The starting design is a 93-residue minibinder that lays two helices against an archaeal CN hydrolase domain-containing protein. Nothing here is measured: the structures and the effects on binding are all computed.

Target: MLVELAQIDIELGNKEANLDKAVRIIEESNADLILFPELFTTGFDFNNLADLAEPLNGRTIERISDICEKSIVAGSIIEDSNMWLYNTFVLIDNTGVIGKYRKIHLFDREKHYLSAGDDISVCANFPTLRKKHWEPLIKARAIENQFFVIACNRVGKDRVSEYFGRSIAVDPWGDVLTLGDGGEEILRCRVDRKMVREIRKGFPVLRDIRIR

Starting design: GEKSFSLTAEQIEEDGKNYLDIILDFDGEKATVRIKTSPDFDIEDYKDRIAFINSMGKKRARESDDKKKVVKIVAERSKMIFESLGFEVEISN

In silico complex, binder last:
Amino acid sequence: MLVELAQIDIELGNKEANLDKAVRIIEESNADLILFPELFTTGFDFNNLADLAEPLNGRTIERISDICEKSIVAGSIIEDSNMWLYNTFVLIDNTGVIGKYRKIHLFDREKHYLSAGDDISVCANFPTLRKKHWEPLIKARAIENQFFVIACNRVGKDRVSEYFGRSIAVDPWGDVLTLGDGGEEILRCRVDRKMVREIRKGFPVLRDIRIR
Amino acid sequence: GEKSFSLTAEQIEEDGKNYLDIILDFDGEKATVRIKTSPDFDIEDYKDRIAFINSMGKKRARESDDKKKVVKIVAERSKMIFESLGFEVEISN
């Protein structure tokens, strides 16, 4: 399974340009899963986010879905639903949204995780308060749950923040498959899903540990 | 007349207590979101959240003539945002 992490810069508030960039990346890709950073179409344009918000059956999702042949695309958007605004992490294929997770607190720095099956966890995240904690926490999640973790951050700078990239993919042993720098990059890795089954057979004691 | 939504954020000290008041006004329909703060509170750390609240208020005001409903929704969302950060928040009309 080929996975891409689109470690890209995002033009604050420029939804059309950001979406055009995402569409080009998707169209040029042979990956099975393409992961984009949190709020990849808008950035955190706090002054305009309400006007940039869309329903999950809106133009952004439709445009991406129309060009998904066999790829699954993951990222988050500002969702408008029943007069509420959500930061919603979505999985998109050629039928539309096939999975979603709404952030509990709209701009909280908690990580978004979605499962793509029982063997891969994906995360799109706004740069955390503690850059030095990013890699260890992703590794711990992969080891603890015996699955791959694939996490995409953006790069660049705007009036809101400076973004450090360091997008990362980690296998169920905690070994790094790919790790980005601070520049724009399409990171690629191959995920062998059989590895999850083999590890779970060899180390079943990890399945008996449950944290609530 | 033309619909007008406005937000004013004021730091207030009353009887030795510190507050941030977010005052919402949609064509005379008002609510105050009062956030209990501390002496080390810095409004600049929260300017982006205040900007979002203002953007949401303006959008909802364009979409609806129900002034009470709009002000109520914006006030309640403002309360949720600041409570998620650990503040005590009260809404008054």
């Amino acid at each position: 399974m080929l996975v891409e992490l689109a470690q890209i810069d995002i033009e604050l508030g420029n939804k059309e340009a950001n979406l055009d960039k995402a569409v080009r990346i998707i169209e040029e890709s042979n990956a099975d899963l393409i992961l984009f950073p949190e709020l990849f179409t808008t950035g955190f344009d706090f002054n305009n986010l309400a006007d940039l918000a869309e329903p999950l059956n809106g133009r952004t999702i439709e445009r991406i879905s129309d060009i998904c042949e066999k790829s699954i695309v993951a990222g988050s958007i500002i969702e408008d639903s029943n007069m509420w605004l959500y930061n919603t992490f979505v999985l998109i294929d050629n039928t539309g949204v096939i999975g979603k997770y709404r952030k509990i607190h709209l701009f909280d720095r908690e990580k978004h995780y979605l499962s793509a099956g029982d063997d891969i966890s994906v995360c799109a995240n706004f740069p955390t308060l503690r850059k030095k904690h990013w890699e260890p926490l992703i590794k711990a999640r992969a080891i603890e749950n015996q699955f791959f973790v694939i996490a995409c951050n953006r790069v660049g700078k705007d009036r809101v923040s400076e973004y450090f990239g360091r997008s990362i993919a980690v296998d169920p042993w905690g070994d790094v498959l790919t790790l980005g720098d601070g520049g724009e990059e399409i990171l690629r890795c191959r995920v062998d899903r059989k590895m999850v089954r083999e590890i779970r057979k060899g180390f079943p004691v990890l399945r008996d540990i449950r944290i609530r | 007349g033309e619909k007008s939504f406005s937000l004013t954020a004021e730091q207030i000290e009353e009887d030795g207590k510190n507050y941030l008041d977010i005052i919402l006004d949609f064509d005379g329909e008002k609510a105050t979101v009062r956030i209990k703060t501390s002496p080390d509170f810095d409004i600049e750390d929260y300017k982006d959240r205040i900007a979002f609240i203002n953007s949401m208020g303006k959008k909802r005001a364009r979409e609806s003539d129900d002034k009470k409903k709009v002000v109520k929704i914006v006030a309640e969302r403002s309360k949720m945002i600041f409570e998620s950060l650990g503040f005590e928040v009260e809404i008054s009309n």

On the first helix, binder F52 sits among the target's F46, L49, L85, L106 and F107, while binder K59, R60 and R62 form salt bridges with the target's D80 and D51. The second helix lies across target M83, W84, L85 and H105. Each mutant is made from the working design, the best so far, and compared with it.

Replacing D with Y at position 48 is likely to be detrimental to binding. Binder D48, on the first helix, rests against target F46. Tyrosine might seem a natural partner for that ring, but the mutant cannot be placed reliably on the target, so the cause is uncertain.

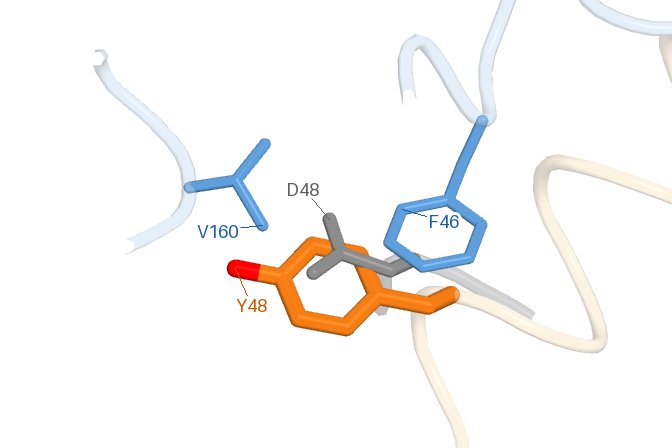
D to Y at position 48 beside target F46 and V160, with the old side chain gray, the new one orange and target residues blue. Each close-up shows one of several predicted models, with close polar atoms joined by dashes; the text counts only contacts that most of the models share.

The mutant with R to L at position 62 is the weaker binder in the prediction. Leucine cannot keep the arginine's salt bridge to target D51, which may be why no dependable complex emerges.

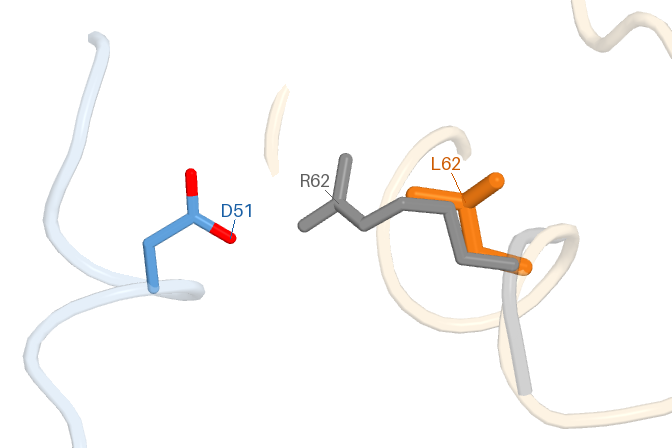
R to L at position 62, with target D51.

With A to Y at position 51, F to W at 52 and R to N at 60, the design is expected to bind worse. Its placement is uncertain. Two larger rings near target F46 could crowd the interface, and asparagine lacks the charge to pair with target D80, but these effects cannot be separated.

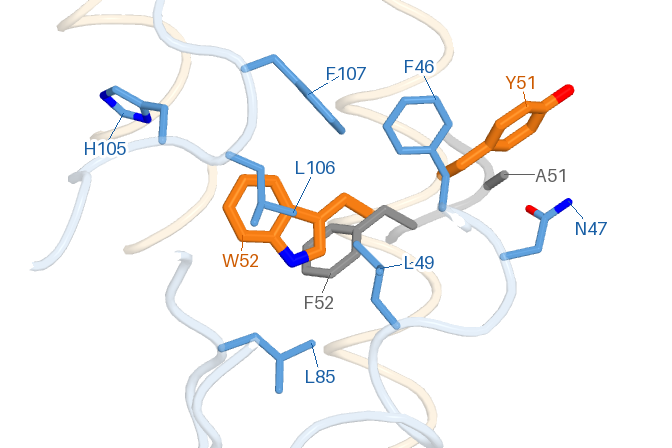
F to W at position 52 and A to Y at 51, with target F46, N47, L49 and F107.

Together, R to I at position 49, R to K at 60 and R to N at 62 are likely to be very detrimental. Binder R49 only grazes target F107, whereas the other two arginines hold salt bridges. Losing the one to target D51 may contribute, though the model finds no settled arrangement to inspect.

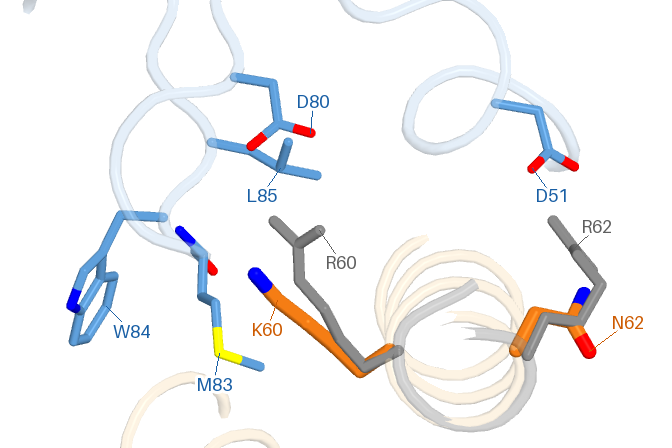
R to K at position 60 and R to N at 62, overlaid on the earlier pose with target D51, D80 and M83.

The mutant carrying S to P at position 55 is predicted to be much the weaker binder. The serine hydrogen-bonds to the backbone of target N47. Proline has no hydroxyl and tends to distort a helix, and either could explain the lack of a well-defined complex.

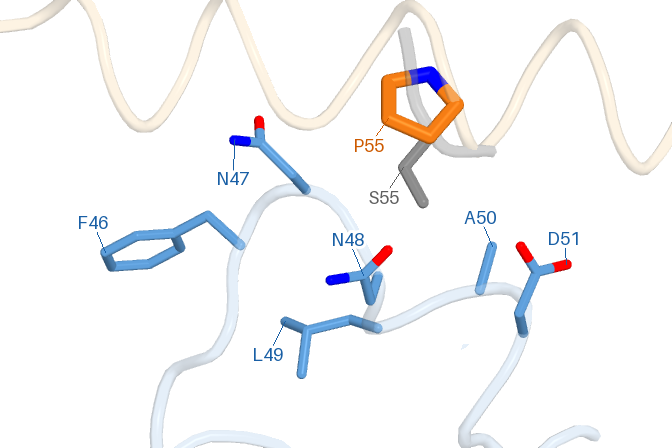
S to P at position 55, with target F46 through D51.

As for R to K at position 60, R to H at 62 and R to L at 77, the modelled design ends up binding far worse, with no reliable placement. Histidine is a short, mostly neutral stand-in opposite target D51. On the second helix, R77 packs against target W84 and hydrogen-bonds to the L85 backbone, a bond that leucine's side chain cannot make.

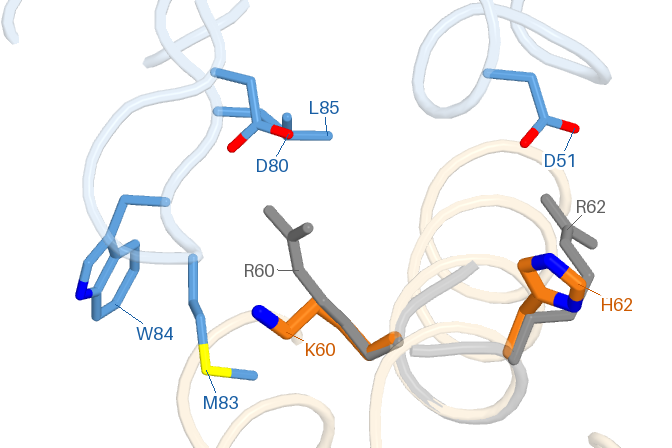
R to K at position 60 and R to H at 62, overlaid on the earlier pose with target D51, D80 and M83.

On its own, R to L at position 77 is likely to be highly detrimental. This replacement is enough to leave the complex unresolved. Although target W84 and L85 are hydrophobic, the backbone here appears to need a polar partner.

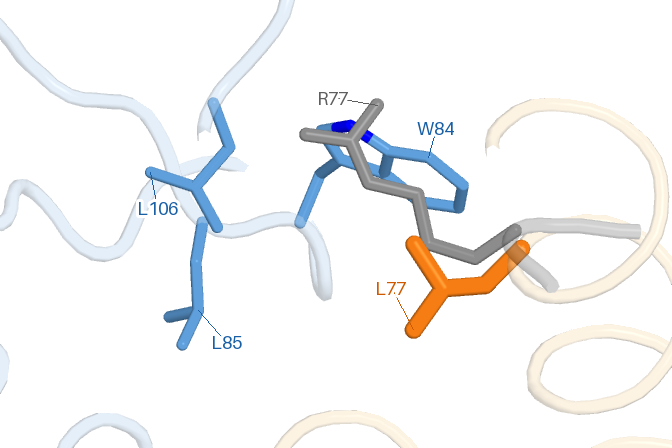
R to L at position 77, with target W84, L85 and L106.

The mutant combining R to L at position 49, A to I at 51 and K to F at 59 is computed to be a far weaker binder. The first two residues originally make only glancing contact, but K59 lies against target A50 and pairs with D80. Removing that charge is one possible cause, unconfirmed because the docking is ambiguous.

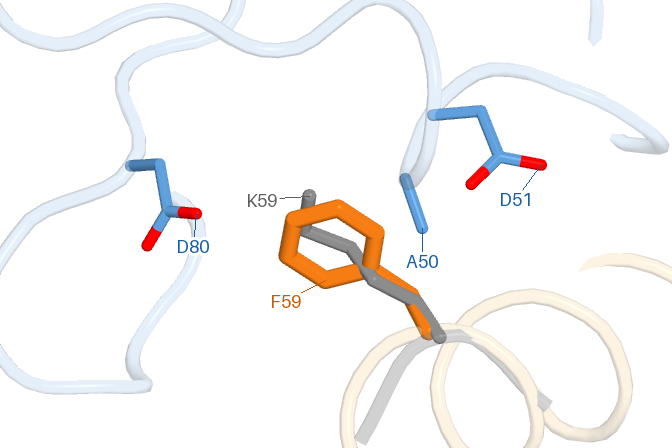
K to F at position 59, overlaid on the earlier pose with target A50, D51 and D80.

With S to G at position 84, the design is expected to bind about as well as before. Glycine gives up most of the serine's packing against target H105, while the backbone of binder M80 gains a hydrogen bond to that histidine. The two may offset each other, and the starting design remains the working design.

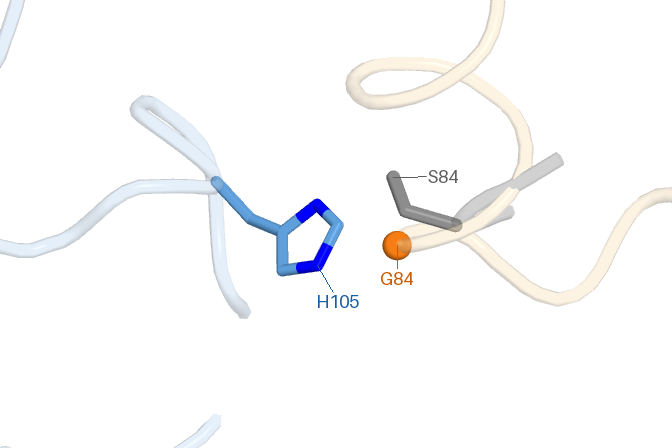
S to G at position 84, with target H105.

Replacing R with Q at position 77 is likely to be highly beneficial. Like arginine, and unlike leucine, glutamine hydrogen-bonds to the backbone of target L85, and it still packs against W84. Binder K69 also gains contact with target M83. A shorter, neutral polar group may suit this uncharged patch, although the contacts scarcely explain so large a gain. This mutant becomes the working design.

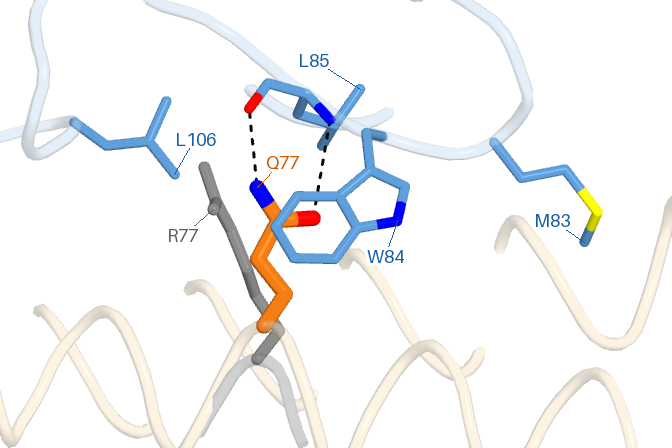
R to Q at position 77, with target M83, W84, L85 and L106.

The mutant with M to F at position 56, K to R at 59 and R to M at 62 is predicted to bind much more weakly. F56 adds target A50 to the methionine's contact with L85, binder I81 reaches target F107, and binder E63 no longer lies near the like charge of target D80. However, R59 switches its salt bridge from D80 to D51, and M62 has no lasting partner. The disrupted charge pairing may outweigh those gains.

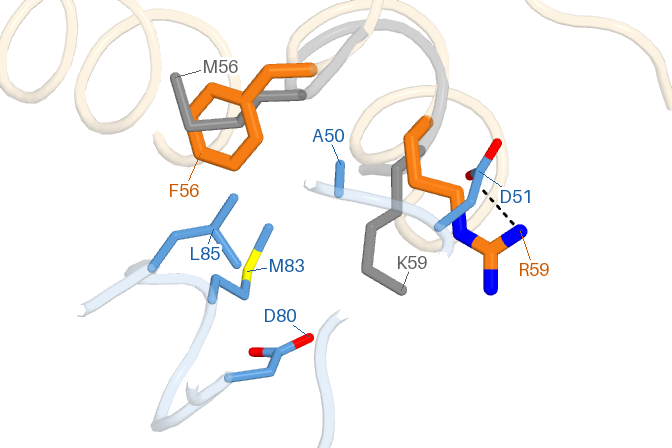
K to R at position 59 and M to F at 56, with target A50, D51, D80 and L85.

As for R to K at position 60 alone, the modelled design ends up binding worse. Lysine keeps the salt bridge to target D80 and both the packing and the backbone hydrogen bond at M83, and binder Q77 adds packing against target L85. The contacts do not account for the decline.

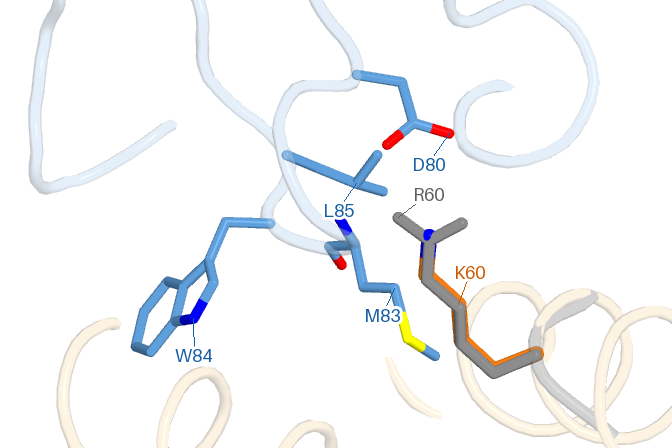
R to K at position 60, with target D80, M83, W84 and L85.

The combination of D to N at position 48, M to R at 56 and V to T at 70 is likely to be very detrimental. It removes a charge beside target F46, introduces one against L85, and makes a marginal contact with M83 more polar. With no trustworthy structure, none can be singled out.

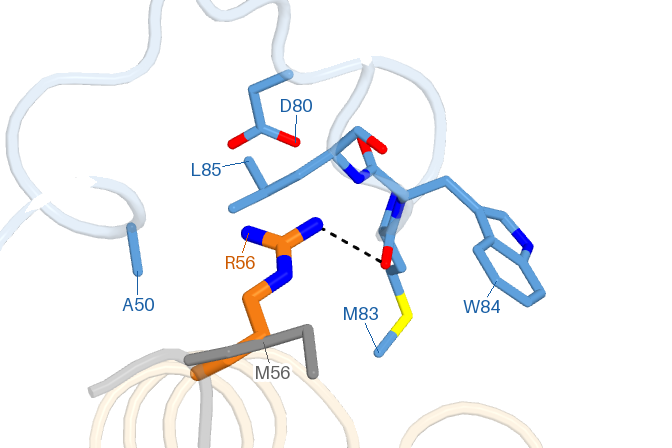
M to R at position 56, with target A50, D80, M83 and L85.

The mutant with D to L at position 48 is the weaker binder by prediction. Leucine packs against target F46 just as aspartate does, so the contacts give no reason. Taken with the tyrosine result, this suggests that a larger, more hydrophobic residue does not help here.

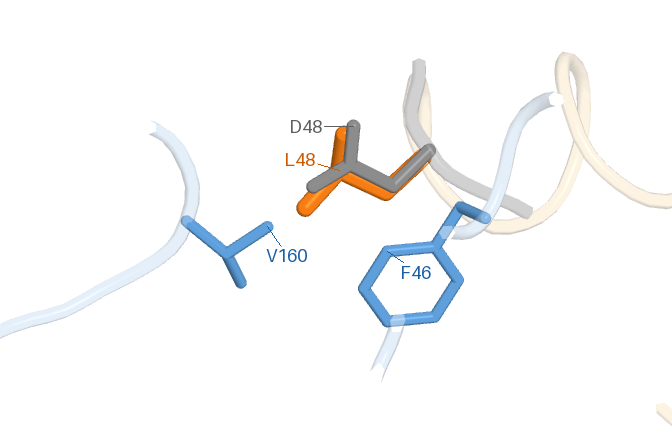
D to L at position 48, with target F46 and V160.

With R to Q at position 49, F to V at 52 and M to Q at 56, the design is expected to bind better. Q49 now packs against target F107. V52 gives up target L85 and L106, keeps L49 and F107, and picks up F46. Q56 retains the contact with L85 and adds a hydrogen bond to the target's M83 backbone.

Nearby, binder A51 settles against target F46 and N47, binder S55 moves its hydrogen bond from the backbone of target N47 to that of L49, and binder K69 leaves target M83. The smaller valine may let the helix seat differently, but credit belongs to the set. All three replacements enter the working design.

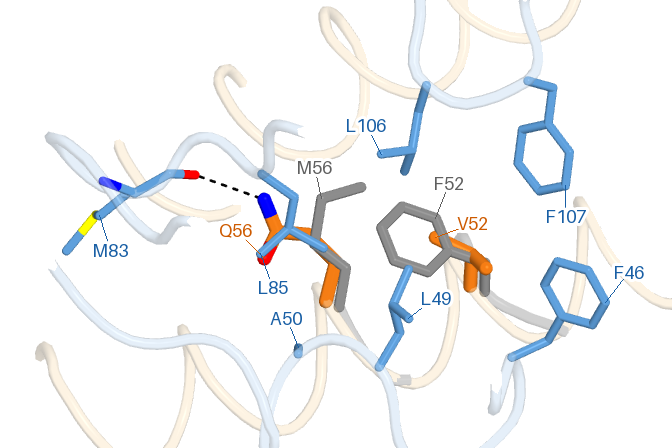
F to V at position 52 and M to Q at 56, with target F46, L49, M83, L85 and F107.

Replacing Q with F at position 56 is likely to be detrimental. The ring packs against target M83 and L85 but cannot make the glutamine's hydrogen bond. Binder R60 also loses its hold on M83, binder Q77 its packing on L85, and binder K47 comes near the like charge of target R159. Bulk here seems to cost the neighboring residues their contacts.

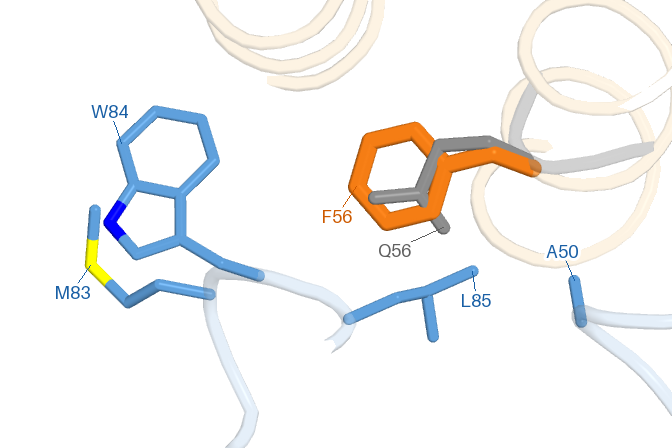
Q to F at position 56, with target A50, M83, W84 and L85.

The mutant with R to K at position 62 is computed to be much the weaker binder. Lysine keeps the positive charge yet hardly reaches target D51, suggesting that the salt bridge depends on arginine's length and broad guanidinium group.

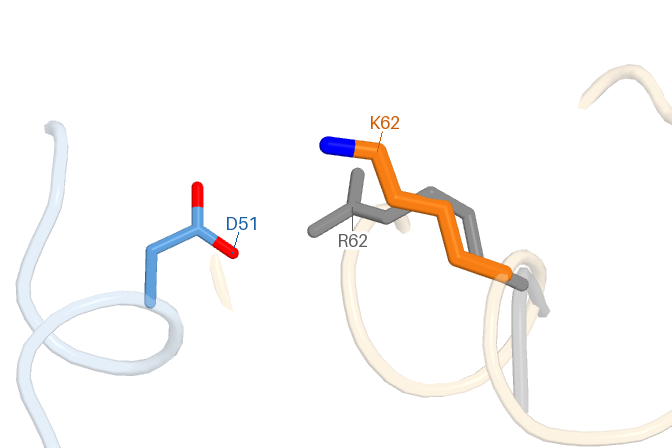
R to K at position 62, with target D51.

The best design overall therefore carries Q49, V52, Q56 and Q77. It is predicted to bind far better than the start, with a confidently modelled interface.

Final design: GEKSFSLTAEQIEEDGKNYLDIILDFDGEKATVRIKTSPDFDIEDYKDQIAVINSQGKKRARESDDKKKVVKIVAEQSKMIFESLGFEVEISN

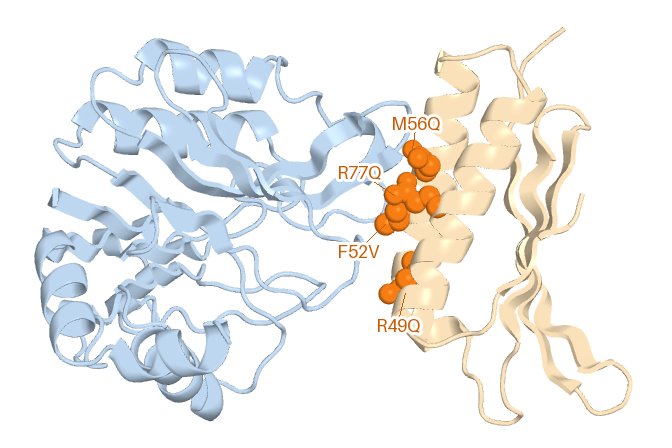
The final complex, with the target pale blue, the binder pale orange and side chains that differ from the start as orange spheres.

For this target, the predictions favor positive charges facing D80 and D51: arginine at binder positions 60 and 62, where even lysine falls short, and probably lysine at 59. They favor polar side chains that reach the target's backbone, namely Q77 at L85, Q56 at M83 and S55 at L49 and A50. Against target F46, L49 and F107, the preferred combination is compact, with binder A51 and V52 flanked by D48 and Q49, while position 84 tolerates glycine. The replacements to avoid are proline at 55, leucine at 77, phenylalanine at 56, tyrosine or leucine at 48, and any that break the salt bridge from position 62.